Client: The target is a gammaproteobacterial fimbrial biogenesis chaperone: VKLFHRPAGLPGNARDAAAALVWTGAGNALQVTNPTAYHVTLSTLTLADGRKVEVDMIAPGQQVRYALPAGAPTPATGTFQWLDDSGTPRDQQATVSIP

The starting antibody Fv, numbered sequentially along each chain, is: VH: EVQLQESGPSLVKPSQTLSLTCSVTGDSISRRTWSWIRKFPGNKLEYMGYIFQNGYIIYHPSLKSRISITRDTSKNQHYLQLSSVTTEDTATYYCANGYLDYWGEGTLVTVSA VL: DIVLTQSPATLSVTPGDSVSLSCRASQSVTDQLHWYQQKSHESPRLLIKYASESVSGIPSRFSGSGSGTDFTLSINSVETEDFGMYFCQQDRNIPDTFGGGTKLEIK

Backbone model:
Amino acid sequence: VKLFHRPAGLPGNARDAAAALVWTGAGNALQVTNPTAYHVTLSTLTLADGRKVEVDMIAPGQQVRYALPAGAPTPATGTFQWLDDSGTPRDQQATVSIP
Amino acid sequence: EVQLQESGPSLVKPSQTLSLTCSVTGDSISRRTWSWIRKFPGNKLEYMGYIFQNGYIIYHPSLKSRISITRDTSKNQHYLQLSSVTTEDTATYYCANGYLDYWGEGTLVTVSA
Amino acid sequence: DIVLTQSPATLSVTPGDSVSLSCRASQSVTDQLHWYQQKSHESPRLLIKYASESVSGIPSRFSGSGSGTDFTLSINSVETEDFGMYFCQQDRNIPDTFGGGTKLEIK
């Protein structure tokens, strides 16, 4: 098992792990990084320009790349839907960094 | 264009702390992930760790007990500290962005008595 | 950690030869495998991203293929400036890891 160093204020439970996801834009692709020790179950990311990406569970320490439709720069923000431990959909705003 | 430059001592004694600075020009460091990589004699590369734009930090597990990566957005710099060094820490140290398409020039650090 | 095994360790060729360099991952990295060149006294240079995507400014003689665990960097008609070290790197799982490298040298 790998041990990850966390700054103060990082989540210690699965509910807070969704807020800790890091979203990075690179050309026509979007990468999500889960730096936490928890699985995060995602379902849909909606970018500020209305584009949607279907996303899956992101394991601890995993970085997953998703292709975006060609032709538009990646917006700086989006909203993703995740499922809490009871299966309830929750929305979370994402800020998309540049690589 | 984004440019990176490492600075710090080229010689460090065993058991001391190695401290390096990466100065970034051409973009704000607050919007990117920043990385430290080292290259050992014999051409072996090791990803040491990185700091995400939201402040989360990931360290290579083998370094976890003695590495620190920090940043100062007002100076547009990020930093590496590696404590308790031995001769096995002799390497060329690079700073880079998270996708490894912008690299500094590298700085050779020798650990020797 | 995901281990990347590059082969061969050294490849001796004559300019004009076409070559393939191999990178094998210990578990699937999907297409999140990237290739770098490092010449003496230089920093690494990104050649191919995401297994097969071209990088602006890189000669078209460099190409990449593969997915999952088996990846290849191909250089059609090696030129004298191509000699040096070649590394693969994965960013699917933290920590990111590099292969041990392949040295491309003149025969």
């Amino acid at each position: 098992v790998k041990l990850f160093h966390r700054p103060a204020g990082l989540p210690g439970n699965a509910r807070d792990a969704a807020a800790a996801l890091v979203w990075t834009g690179a050309g026509n692709a979007l990468q999500v990084t889960n730096p936490t020790a928890y699985h995060v179950t995602l379902s849909t990311l909606t970018l500020a320009d209305g584009r949607k990406v279907e996303v899956d569970m992101i394991a601890p320490g995993q970085q997953v790349r998703y292709a975006l439709p060609a032709g538009a720069p990646t917006p700086a923000t989006g909203t993703f839907q995740w499922l809490d431990d009871s299966g309830t959909p929750r929305d979370q705003q994402a800020t998309v960094s540049i690589p | 264009e984004v440019q990176l430059q490492e600075s710090g001592p080229s010689l460090v004694k065993p058991s001391q702390t190695l401290s390096l600075t990466c100065s970034v020009t051409g973009d704000s460091i607050s919007r990117r992930t920043w990385s430290w990589i080292r290259k050992f004699p014999g051409n072996k590369l090791e990803y040491m760790g990185y700091i995400f734009q939201n402040g989360y930090i990931i360290y290579h597990p083998s370094l976890k007990s003695r590495i620190s990566i920090t940043r100062d957005t007002s100076k547009n710099q990020h930093y590496l500290q590696l404590s308790s060094v031995t001769t096995e820490d002799t390497a060329t140290y690079y700073c880079a962005n998270g996708y490894l398409d912008y690299w500094g020039e590298g700085t050779l650090v020798t650990v020797s008595a | 950690d995901i281990v990347l095994t590059q082969s061969p360790a050294t490849l001796s060729v004559t300019p004009g030869d076409s070559v393939s360099l191999s990178c094998r991952a210990s578990q699937s990295v999907t297409d999140q495998l990237h290739w770098y060149q490092q010449k003496s006294h230089e920093s690494p240079r990104l050649l191919i991203k995401y297994a097969s995507e071209s990088v602006s400014g890189i000669p078209s003689r460099f190409s990449g293929s593969g997915s999952g665990t088996d990846f290849t960097l191909s250089i059609n008609s090696v030129e004298t400036e191509d000699f040096g070290m070649y590394f693969c790197q994965q960013d699917r799982n933290i920590p990111d890891t590099f292969g041990g490298g392949t040295k491309l040298e003149i025969k």

Consultant: Every structure and outcome here is predicted by computation, and none is measured.

Client: What do VH I58V/Y99N do?

Consultant: The modelled interaction gets stronger, and this mutant becomes the running best. In CDR-H2, Ile58 rests against target Phe4 and Pro35, whereas Val only grazes Pro35. In CDR-H3, Tyr99 covers target Thr24, Ala26, Gln31 and Pro99, and Asn keeps just Pro99. VH Arg31 newly meets target Ile98, so smaller side chains may let the antibody settle differently.

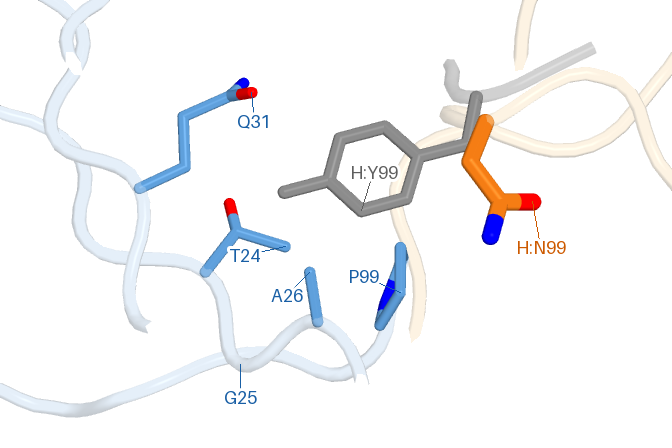
VH Y99N near target Thr24, Gln31 and Pro99, with the old side chain gray, the new orange and the target blue. These views use one predicted model apiece and draw its polar contacts as dashes; the discussion ignores those that don't recur across predictions.

Client: And VH Y56W with VL I94V?

Consultant: Predicted binding is much weaker, with no reliable placement of the antibody. VH Tyr56 lies against target Phe4, Ala20 and Pro35, while VL Ile94, in CDR-L3, touches Gly61 and Gln63. Extra bulk at one or lost nonpolar surface at the other could be responsible.

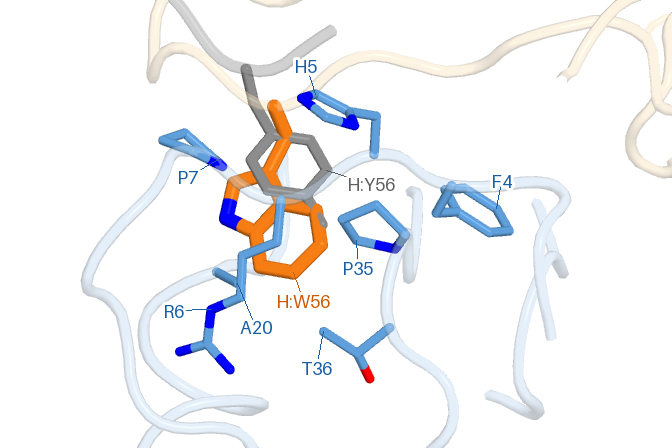
VH Y56W near target Phe4, Ala20 and Pro35.

Client: How does VL Q32M fare?

Consultant: It scores above the running best and is kept. This CDR-L1 position trades a hydrogen bond to target Gln63's backbone for side-chain packing against that residue. Flexible, nonpolar Met may fit the strand better, and hydrogen bonds appear elsewhere, including VL Tyr50 to target Gln31.

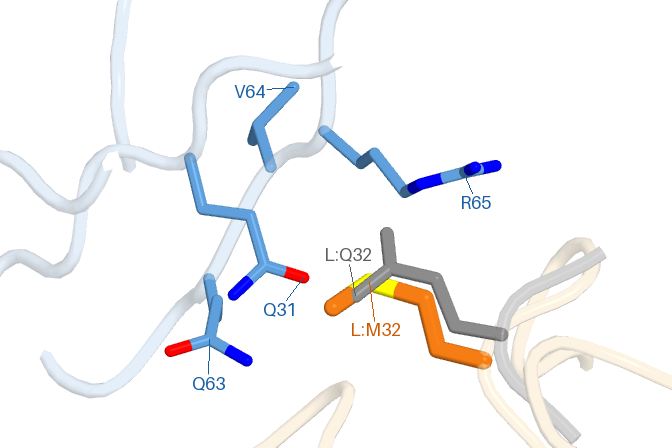
VL Q32M beside target Gln63, Val64 and Arg65.

Client: What about VH Q53W with VL Y50H/R92K?

Consultant: The combination is predicted to be very harmful, and its binding position is uncertain. Beforehand, VH Gln53 hydrogen-bonds to target Ser97, VL Tyr50 in CDR-L2 meets Gln31 and Arg65, and VL Arg92 bonds to Gln63's backbone. This mutant alone cannot tell us which change matters.

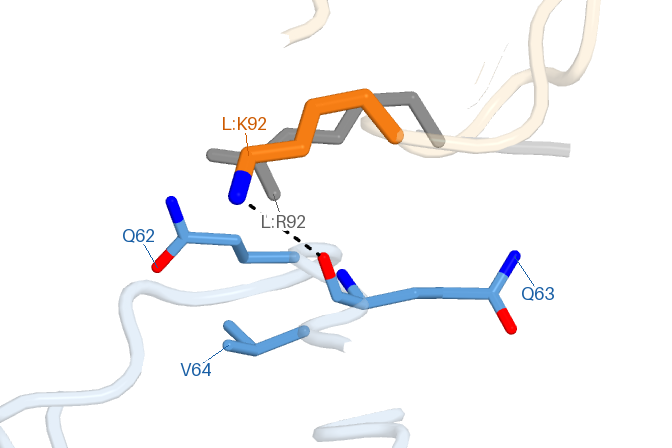
VL R92K near target Gln62, Gln63 and Val64.

Client: What happens with VH N54Y/Y56M/N99D?

Consultant: It scores far below the running best, without a trustworthy pose. The changes remove the amide that hydrogen-bonds to target Ala20's backbone, take away the ring beside Pro35 and put a charge next to Pro99. Any of these might be costly.

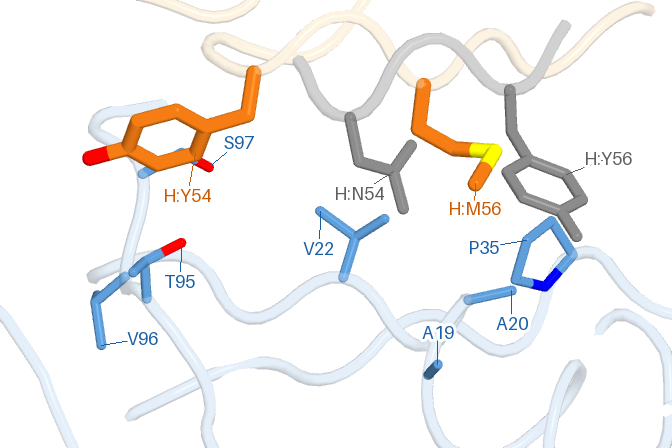
VH N54Y/Y56M near target Ala20, Val22 and Pro35.

Client: And VL R92K alone?

Consultant: It is predicted to be harmless but brings no gain, so Arg stays. Lys loses contact with target Gln62 yet keeps the hydrogen bonding to Gln63's backbone. Either long, basic side chain seems to serve.

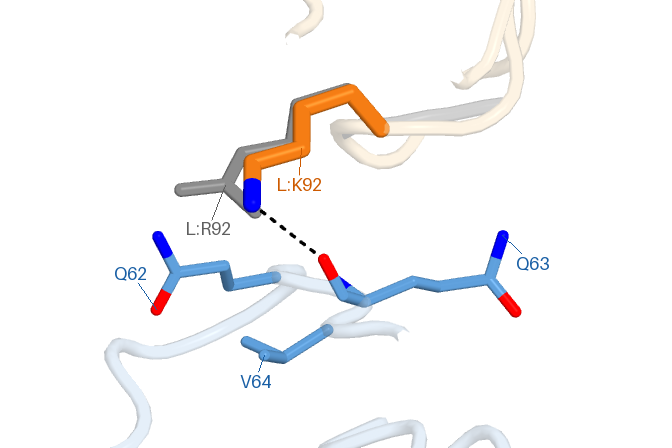
VL R92K beside target Gln62 and Gln63.

Client: What comes of VL T30V/Y50H/D96Y?

Consultant: Predicted binding is stronger, and all three are carried forward. His50 stays against target Arg65 but drops the bond to Gln31. Tyr96 brushes target Thr33 and Gln63, where Asp had no steady contact, and position 30 remains out of contact. Credit cannot be divided, but with Y50H and R92K both tolerated, VH Q53W becomes the likeliest cause of the earlier loss.

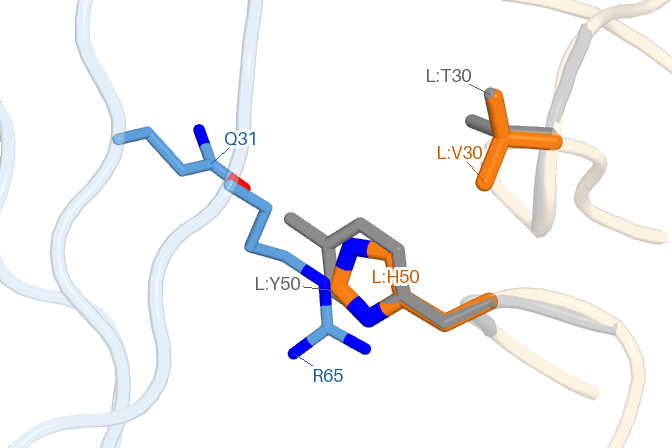
VL T30V/Y50H with target Gln31 and Arg65.

Client: Does VL Y96W make a difference?

Consultant: The modelled interaction gets stronger, so Trp joins the running best. Like Tyr, it only skims target Thr33 and Gln63, which doesn't explain the gain. The larger ring may act indirectly, since VH Arg31 gains a backbone hydrogen bond with target Ile98.

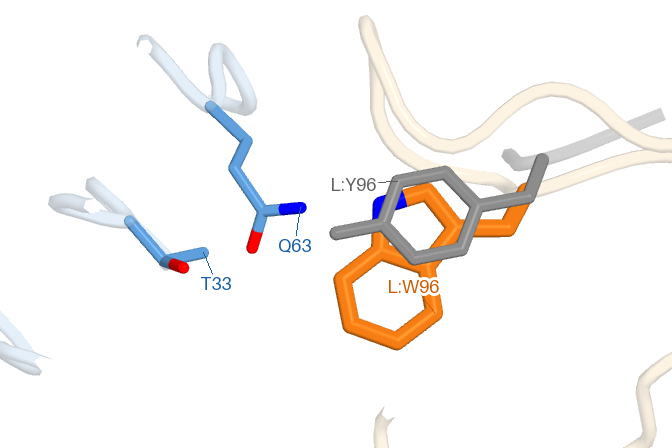
VL Y96W near target Thr33 and Gln63.

Client: How about VH Y56H/V58F with VL I94T?

Consultant: Predicted binding is far weaker. VH Tyr56 spans target Leu10, Pro11, Ala20 and Pro35, but His reaches only Pro35. VH Phe58 finds no lasting contact, and VL Thr94 holds target Gly61 while losing Pro35. Thinner nonpolar cover around that loop proline is a plausible cause.

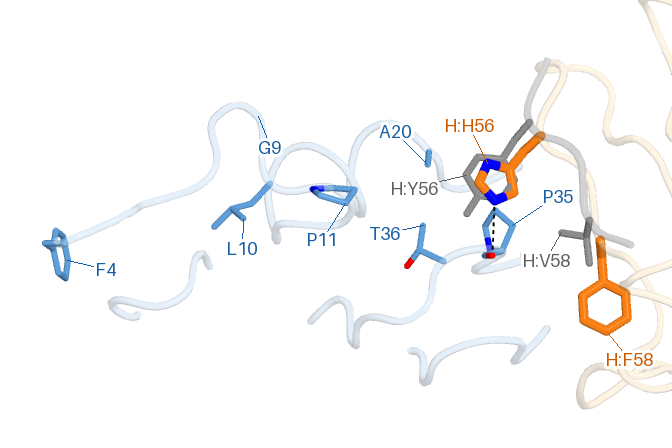
VH Y56H/V58F around target Leu10, Ala20 and Pro35.

Client: And VH Q53H with VL N93Y?

Consultant: The pair is predicted to be helpful, and both are kept. VH His53 retains contact with target Ser97 and extends along the strand to Thr95, hydrogen-bonding to its backbone. VL Tyr93 lies against target Gln62 and hydrogen-bonds to it, where Asn made only glancing contact. Both rings offer packing surface along with a polar group.

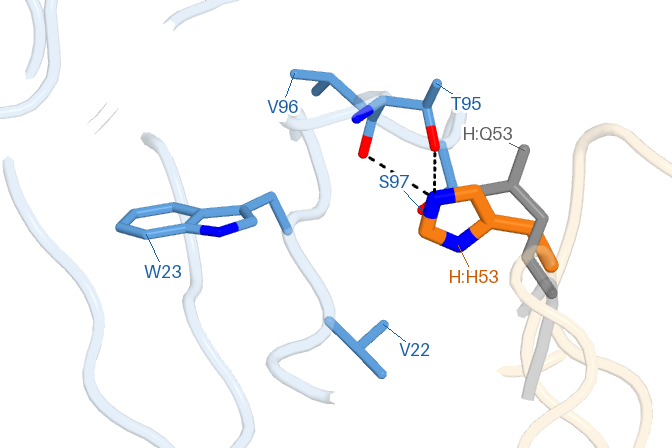
VH Q53H beside target Thr95 and Ser97.

Client: What does VL I94K do?

Consultant: It scores far below the running best. Lys keeps the backbone bond with target Gly61 but replaces Ile's packing against Pro35 with a hydrogen bond to its backbone. VH His53 also loses target Thr95. A charged side chain seems a poor substitute for nonpolar contact with the proline ring.

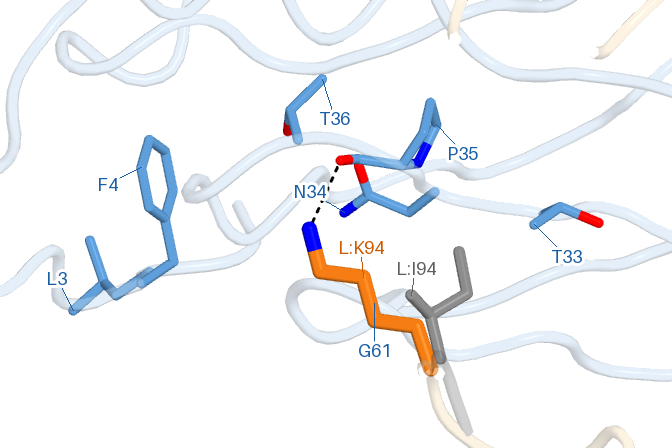
VL I94K near target Pro35 and Gly61.

Client: And VL Y93F/I94N?

Consultant: The modelled interaction gets weaker. Phe93 still touches target Gln62 but has no hydroxyl to bond with it. Asn94 keeps target Gly61 and gives up Pro35, as Thr and Lys gave up that packing, although two changes leave the cause open.

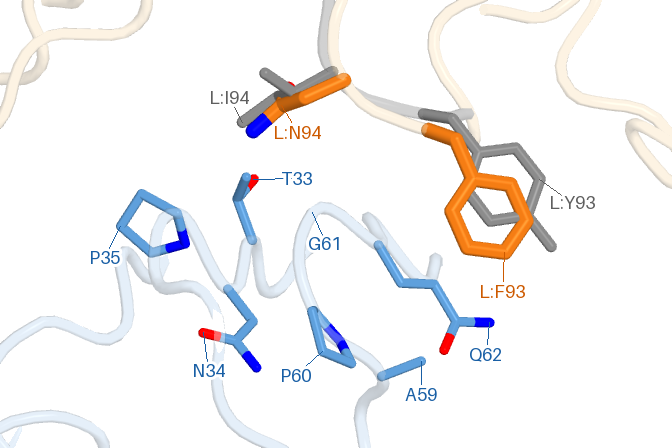
VL Y93F/I94N near target Pro35, Gly61 and Gln62.

Client: How does VH I57V compare?

Consultant: Predicted binding is essentially unchanged, and Ile stays. This CDR-H2 residue has no steady target contact, and Val merely grazes target Arg6 and Pro7, suggesting a peripheral position.

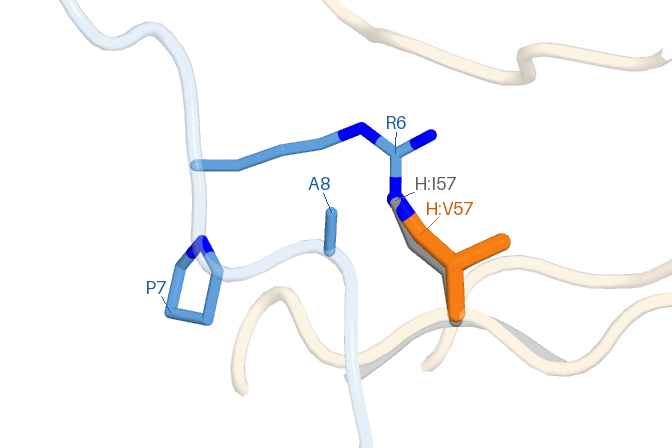
VH I57V near target Arg6 and Pro7.

Client: What about VH F52I with VL Y93N?

Consultant: Together they are predicted to be harmful. VH Phe52 covers target Val22, Thr33 and Pro35, whereas Ile meets Val22 and Ser97. VL Asn93 loses the bond to target Gln62. The antibody shifts, gaining bonds to target Ser97 and Ile98 but losing those to Ala20 and Thr95.

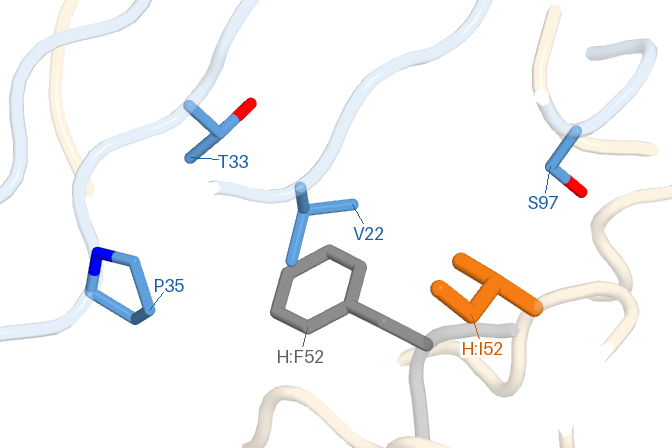
VH F52I among target Val22, Thr33, Pro35 and Ser97.

Client: And VL Y93N alone?

Consultant: It scores level with the running best, which keeps Tyr. The hydrogen bond and close packing with target Gln62 go at no clear cost. That points to VH F52I behind the preceding loss, and suggests that VH Q53H drove the gain it shared with N93Y.

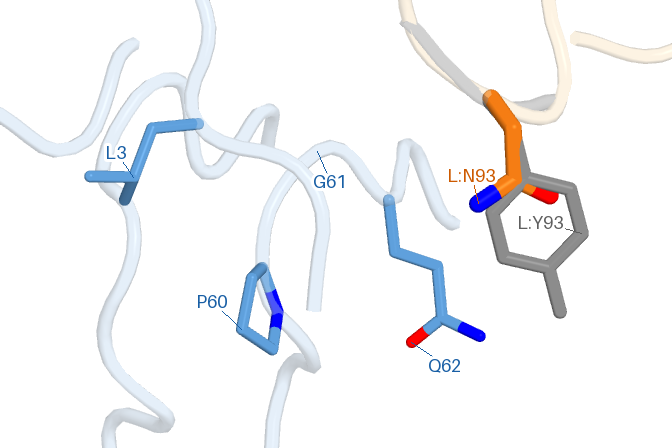
VL Y93N near target Pro60, Gly61 and Gln62.

Client: What happens with VH Y56V and VL R92L?

Consultant: Predicted binding is weaker. VH Val56 keeps target Ala20 and Pro35 but loses Thr36, and neighbouring VH Phe52 comes away from Thr33 and Pro35. VL Leu92 retains only its main-chain pairing with target Gln63. Both new side chains are shorter, and either could loosen the fit.

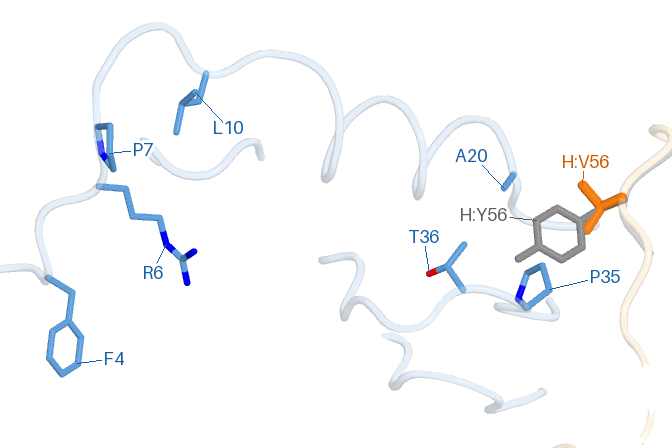
VH Y56V near target Ala20, Pro35 and Thr36.

Client: Which design comes out best overall?

Consultant: The one carrying VH Q53H/I58V/Y99N and VL T30V/Q32M/Y50H/N93Y/D96W. Its predicted binding is much stronger than the start's, and its interface is modelled with confidence.

Its sequence is: VH: EVQLQESGPSLVKPSQTLSLTCSVTGDSISRRTWSWIRKFPGNKLEYMGYIFHNGYIVYHPSLKSRISITRDTSKNQHYLQLSSVTTEDTATYYCANGNLDYWGEGTLVTVSA VL: DIVLTQSPATLSVTPGDSVSLSCRASQSVVDMLHWYQQKSHESPRLLIKHASESVSGIPSRFSGSGSGTDFTLSINSVETEDFGMYFCQQDRYIPWTFGGGTKLEIK

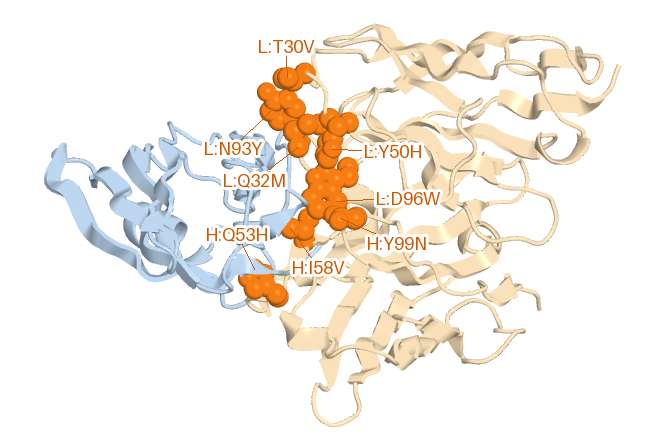
The final complex, with the target pale blue, the binder pale orange and side chains differing from the start as orange spheres.

Client: So what does this target want from a binder?

Consultant: The predictions favor nonpolar cover around target Pro35, supplied by aromatic rings at VH Phe52 and Tyr56 and by aliphatic VL Ile94. Every mutant replacing one of these scores lower, though only I94K does so as a single change.

Along the target's Gly61 to Arg65 strand, they favor backbone hydrogen bonds from CDR-L3, Arg or Lys at VL 92, and Met at VL 32 against Gln63. Acidic VL Asp31 and Glu53 form salt bridges with target Arg65, though neither is varied. Trp is preferred to Tyr at VL 96, while VL 93 and VH 57 look tolerant.

On the VH side, the favored design has Asn54 bonding to target Ala20, compact, polar His53 at Thr95 and Ser97, and Arg31 and Arg32 holding Ile98 and Pro99.

The predictions argue against charge at VL 94 and, less certainly, against other polar residues there, Trp at VH 53, or giving up Phe52 or Tyr56 in VH.